Nanobody design against UPF0102 protein GH816_06455

A phenylalanine on a helix is the landmark of this site on UPF0102 protein GH816_06455, from Pseudomonadota. The site also takes in a beta strand and several arginines, and the binder is a 124-residue nanobody. Every structure here is a computer model, and every effect on binding comes from evaluating the modelled interface, with nothing measured.

Target sequence: MPSRQQLRGLWAQQRAKDHLVSQGLRFIAENVGYRCGELDLIMADGDGLVFVEVRWRLSSRFGGALASVTRSKRQRLIRAAQCYLAATHLGRDRMAGLVAARFDVVGVEPEGLVWVPNAFGLDHDALGVRSL

Starting nanobody: QVQLQESGGGLVQTGGSLRLSCKASGRTSGIVGMAWSRQAPGKQREFVASIDYSDGSTYYSGSVKGRFTVSRDNAKETVYLQMNDLKPEDSAVYYCAAARKRSGPGGYVTIAYWGRGTQVTVSS

The predicted pose of the binder on its target:
Amino acid sequence: MPSRQQLRGLWAQQRAKDHLVSQGLRFIAENVGYRCGELDLIMADGDGLVFVEVRWRLSSRFGGALASVTRSKRQRLIRAAQCYLAATHLGRDRMAGLVAARFDVVGVEPEGLVWVPNAFGLDHDALGVRSL
Amino acid sequence: QVQLQESGGGLVQTGGSLRLSCKASGRTSGIVGMAWSRQAPGKQREFVASIDYSDGSTYYSGSVKGRFTVSRDNAKETVYLQMNDLKPEDSAVYYCAAARKRSGPGGYVTIAYWGRGTQVTVSS
């Protein structure tokens, strides 16, 4: 049986998904887990792949939503996204330069929603120029 | 519709200070807050600091808390980032961003505008 906290997390994630769909994004998958981390939502925005981190308790202001995704959490999310890309056809297209990818943060509370598109990027390359 | 222009970047020695400015122009009604992010070569863009216009609340990333201060000049549509005790790892292009509340289904806040960035280089 899911805990009350787990039920609130599932509710917040559904609110985030519904919002993003209303804004034109297409749902791909949710709660995708790897040993290195879990991805809350995976969406498409046209040709782009969007990994979405959903935050419940720190969502009343946009700065709070951004600050709640710490450096260590960001690193785990990036590793989980890389695992997803390696395991799927979309990962092959991404490596060939056909699919852009980004991370969004959505903060959810009963009275409001904050959506921070492109809160941080997947594309970091110590060897080269950042792609668009 | 809204243009953001960062200024105040430059070269500074370790331990030094800089103050960045972000001026908003155009249709600035509806802006509900401002944020600073930064990106160094080969690294992902990261959140630095933000200020919420409704109550003046500020937020900082852990790497800059205690050294950086975000503030707003209410009359001038300008937000500042005071950066003290600068370190080489603070070297980056600094971007300001504006959040606005969008009317429509459900009403939500989003980052709607980004500046072009200003370079900060901290020498050892």

Residues are numbered sequentially along each chain, not by an antibody scheme. At the start, the target's phenylalanine, F62, meets binder S50 in CDR2 and A99 and I111 in CDR3. CDR3 also forms backbone hydrogen bonds with target L113 and W115, while framework E46 makes salt bridges to target R71 and R74. Each trial is compared with the baseline, the best design so far.

Trial 1. Y59I, in CDR2, leaves predicted binding about the same. The tyrosine lies against target R61, G63, G64 and A67, whereas the shorter isoleucine reaches only G63. Elsewhere, binder I111 gains a backbone hydrogen bond to target W115, binder D52 leaves target R61, and binder R38 moves away from the like charge of target R71. These changes may cancel out. The baseline keeps Y59.

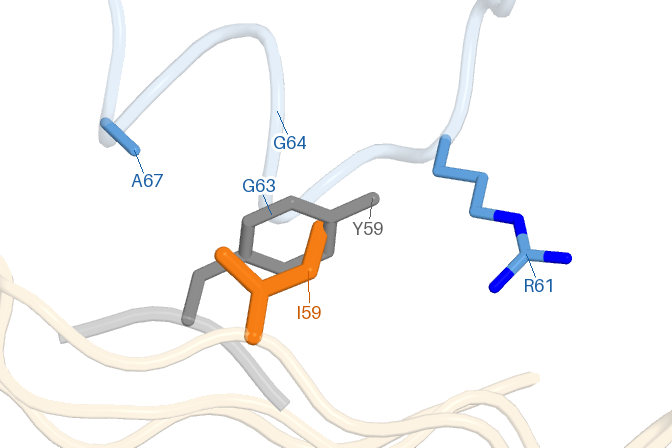
Y59I beside target R61, G63, G64 and A67, with the old side chain in gray, the new one in orange and target residues in blue. Each close-up shows one of several predicted models, with close polar atoms joined by dashes; the text counts only contacts that most of the models share.

Trial 2. With G107L in CDR3, computed binding goes up. The glycine has no consistent contact, while leucine rests against target R15, E111 and G112, where the hydrocarbon portions of the charged side chains can offer it a surface. The pose also shifts. Binder Y108 and R45 gain backbone hydrogen bonds to target E111 and F120 respectively, and binder A97 reaches target F62, although the salt bridge from binder E46 to target R74 is lost. The benefit may come from this repositioning as much as from the leucine itself. G107L enters the baseline.

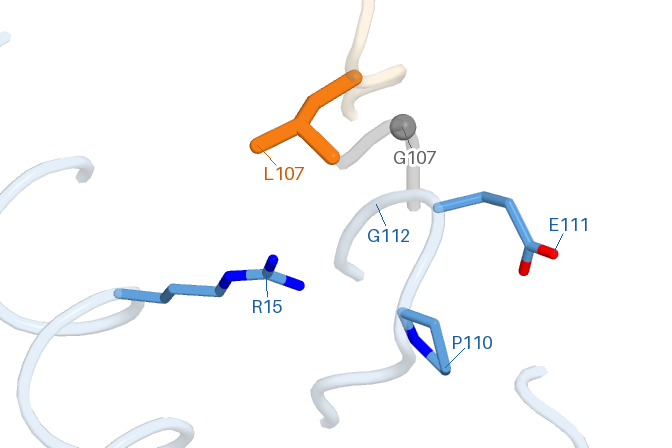
G107L near target R15, P110, E111 and G112, with the old binder laid onto the new pose.

Trial 3. A99G, in CDR3, ranks about level with the baseline. Alanine's methyl group sits against target F62, and glycine only grazes the ring. A few other contacts go too, including binder A35 with the same ring. The methyl appears dispensable, and the mutation is not kept.

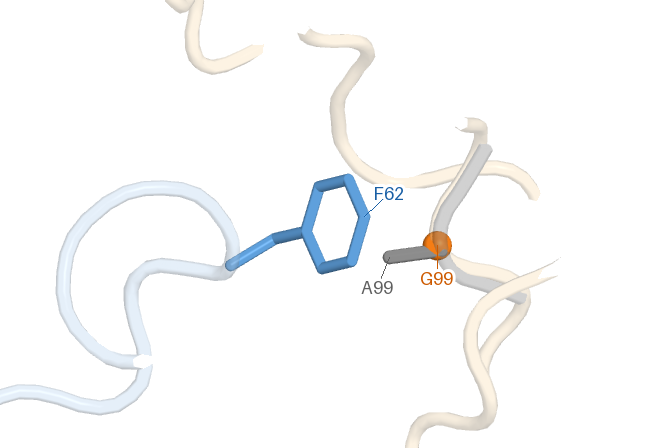
A99G next to target F62.

Trial 4. Y53W, in CDR2, makes no real difference to predicted binding. Neither ring is in sustained contact with the target, so the larger one presumably has nothing more to bury. Y53 stays.

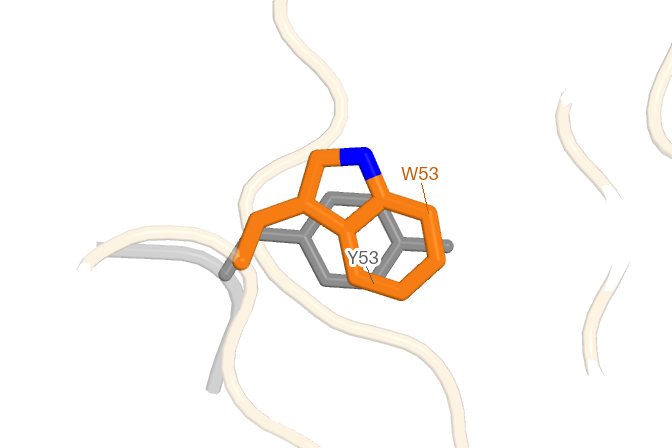
Y53W, with no target residue close enough to be drawn.

Trial 5. M34F, in CDR1, is computed to be unfavorable. Both side chains make only glancing contact with target F62, so the contacts do not explain the decline. This position usually points into a nanobody's core, where a rigid ring might fit less well than flexible methionine. The baseline retains M34.

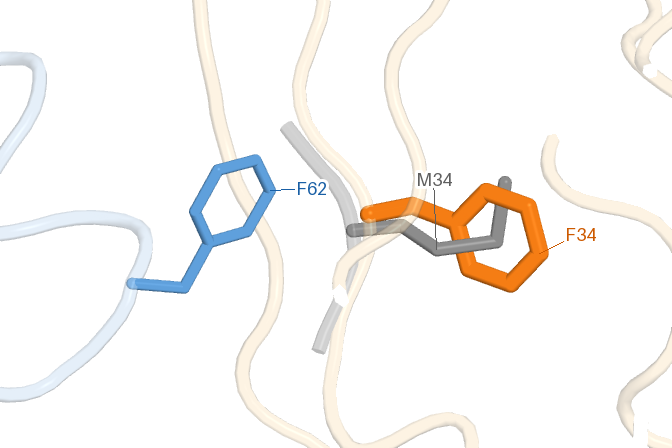
M34F near target F62.

Trial 6. Predicted binding is far weaker with T110W in CDR3. The threonine lies against target V114, and its backbone hydrogen-bonds to target L113 and W115, like a neighboring strand in a sheet. With tryptophan, the complex cannot be modelled reliably. The indole may be too bulky to let the strands pair, and the mutation is dropped.

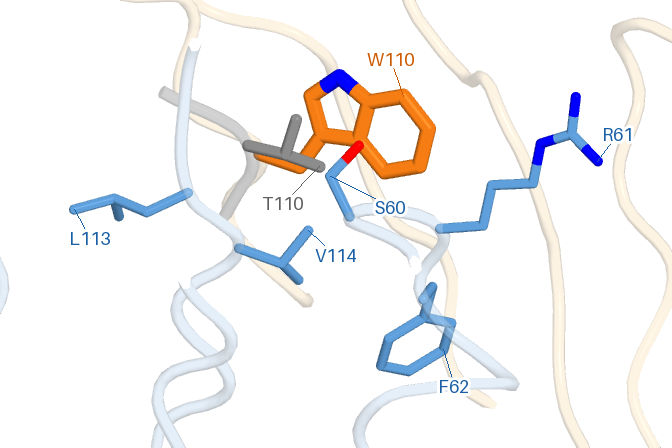
T110W with target S60, R61, F62, L113 and V114.

Trial 7. T110I and A112P, together in CDR3, rank far lower, and the binder's placement becomes uncertain. In the baseline, binder A112 touches target F62 and V116 and continues the backbone pairing at target W115. Proline lacks an amide hydrogen and fits poorly within a paired strand, which makes it a suspect, but this trial alone cannot separate the mutations. The pair is set aside.

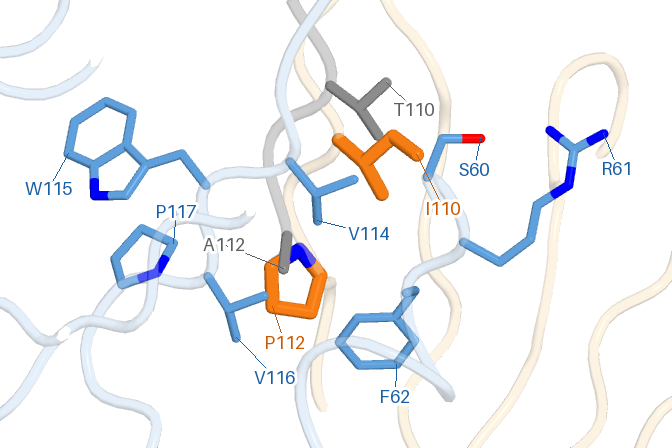
T110I and A112P with target S60, R61, F62 and V114 through P117.

Trial 8. L107S, in CDR3, gives what is expected to be a weaker binder. The small, polar serine holds none of leucine's contacts with target R15, E111 and G112. The pose shifts, restoring the salt bridge from binder E46 to target R74 but also bringing binder R38 close to target R71 again. Binder R45 loses its backbone bond to target F120. This partly reverses trial 2 and suggests that leucine helps hold the baseline's pose. L107 stays.

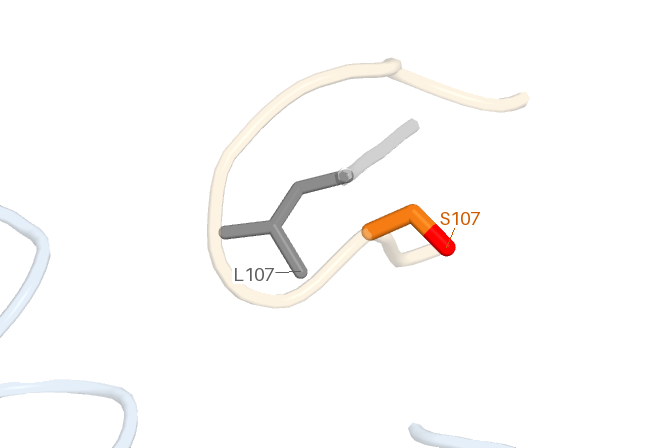
L107S with the old binder laid onto the new pose and no target residue close enough to be drawn.

Trial 9. T110I on its own ranks higher. Isoleucine preserves the backbone bonds to target L113 and W115 and the contact with V114, and binder Y108 now also leans on target L113. Like threonine, isoleucine is beta-branched and suits a strand, but it is wholly nonpolar and probably a better neighbor for valine. The result also points to proline as the cause of the drop in trial 7. T110I joins the baseline.

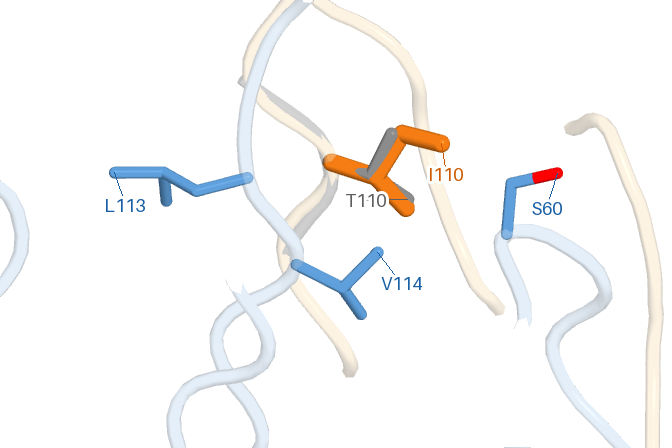
T110I beside target S60, L113 and V114.

Trial 10. When L107G and A112W are made together in CDR3, predicted binding is stronger. Glycine gives up leucine's contact with target R15 and only brushes E111. Tryptophan keeps alanine's backbone bond to target W115 and its contacts with F62 and V116, and extends to L66. Elsewhere, binder Y59 gains contact with target R61, while binder Q44 and F47 lose target I78 and A67 respectively. Fuller coverage of the hydrophobic patch is a plausible explanation, though neither mutation is tested alone on this baseline. Both are carried forward.

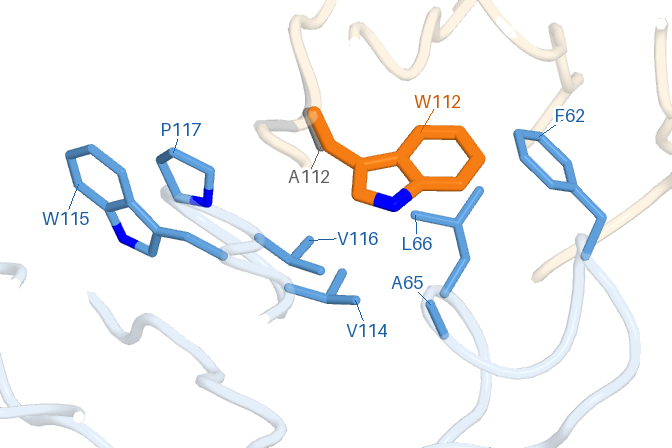
A112W among target F62, A65, L66 and V114 through P117.

Trial 11. Computed binding goes down sharply with Y108M and I110F in CDR3, and no dependable pose emerges. In the baseline, binder Y108 hydrogen-bonds to target E109, lies along E111, G112 and L113, and pairs its backbone with E111 and L113. Binder I110 continues that pairing. Losing the tyrosine could unseat the strand, as could a ring at 110, which recalls trial 6. Neither mutation is kept.

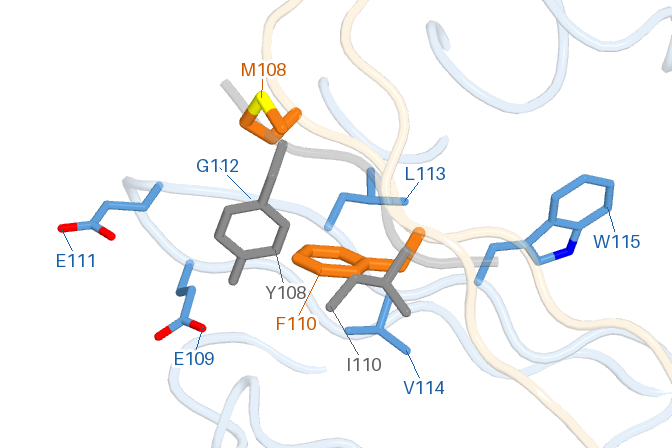
Y108M and I110F along target E109 and E111 through W115.

Trial 12. Y59F, in CDR2, ranks lower. Both rings lie against target R61, so the contacts leave the difference unexplained. Only a hydroxyl is removed, yet isoleucine, which also lacks one, is tolerated on the earlier baseline of trial 1. Y59 remains.

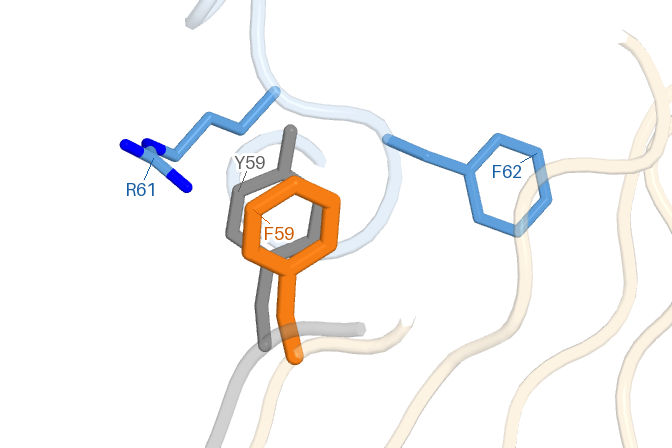
Y59F near target R61 and F62.

Trial 13. S50G, in CDR2, is computed to be unfavorable. Serine touches target F62, while glycine has no lasting contact, and a new hydrogen bond from binder Y59 to target R61 does not make up the difference. Removing the side chain may leave a gap beside the ring or loosen the binder's own strand. The baseline keeps S50.

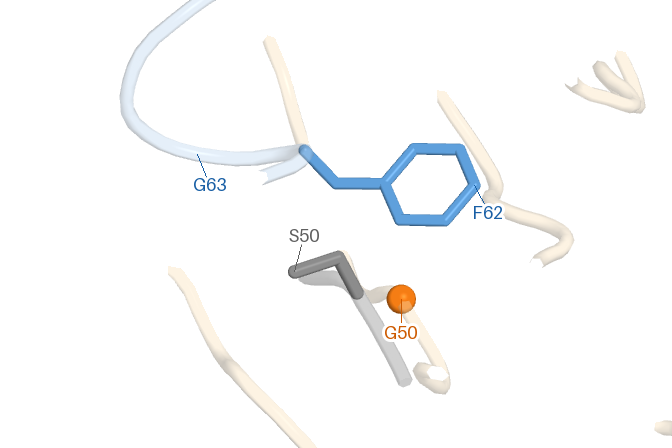
S50G beside target F62 and G63.

Trial 14. Y108L, in CDR3, yields what is expected to be a much weaker binder. Of the tyrosine's interactions, leucine retains only the backbone pairing with target L113. The hydrogen bonds to target E109 and E111 are gone, as is the packing along E111 through L113. Hydrophobic bulk alone seems a poor substitute for a flat ring with a polar tip. The mutation is discarded.

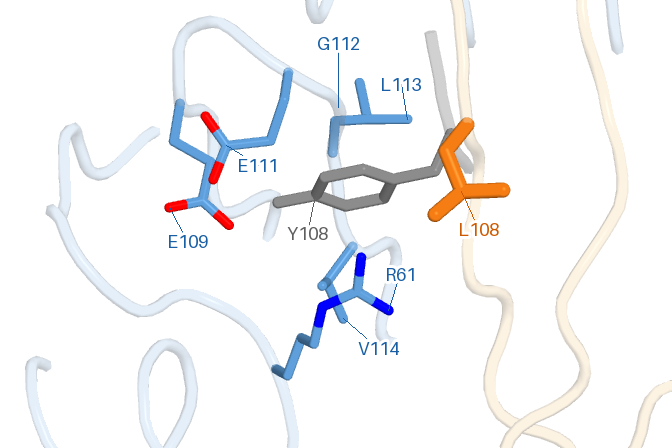
Y108L with target R61, E109 and E111 through V114.

Trial 15. Y108E, at the same position, also ranks far lower. Glutamate keeps the backbone bonds to target E111 and L113, but loses the packing and the hydrogen bond to E109. It also puts a negative charge near these target glutamates, and renewed contact between binder Q44 and target I78 does not compensate. Taken with trial 14, this suggests that the tyrosine side chain matters beyond the backbone pairing. Y108 stays.

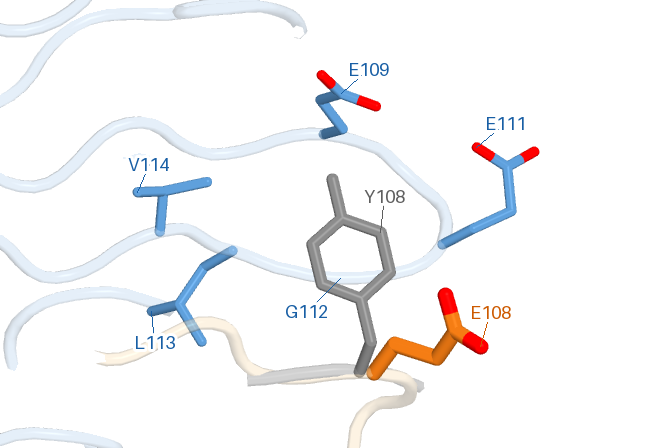
Y108E with target E109 and E111 through V114.

The best design is the one from trial 10, whose predicted binding is far stronger than the start's and whose interface is modelled with confidence. It differs from the start only by T110I and A112W, since position 107 has returned to glycine.

Final nanobody: QVQLQESGGGLVQTGGSLRLSCKASGRTSGIVGMAWSRQAPGKQREFVASIDYSDGSTYYSGSVKGRFTVSRDNAKETVYLQMNDLKPEDSAVYYCAAARKRSGPGGYVIIWYWGRGTQVTVSS

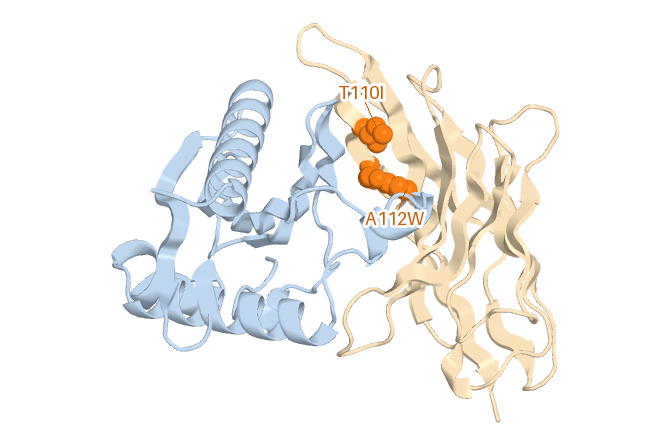
The final complex, with the target in pale blue, the binder in pale orange and the side chains that differ from the start as orange spheres.

For this target, the predictions favor a CDR3 that pairs its backbone with target E111, L113 and W115, with binder positions 108, 110 and 112 carrying the interface. They favor tyrosine at 108, lying along the strand and bonding to target E109, and a nonpolar, beta-branched residue at 110 against target V114. At 112, the best design has a large aromatic side chain spanning target F62, L66 and V116, though its contribution is not isolated. Leucine at 107 is favored while 112 is alanine, but the best design does without it. Around target R61 and F62, the models support keeping binder S50 and Y59, along with M34, while the mutations tried at 53 and 99 make little difference. They argue against leucine or glutamate at 108, tryptophan and possibly other rings at 110, and proline at 112.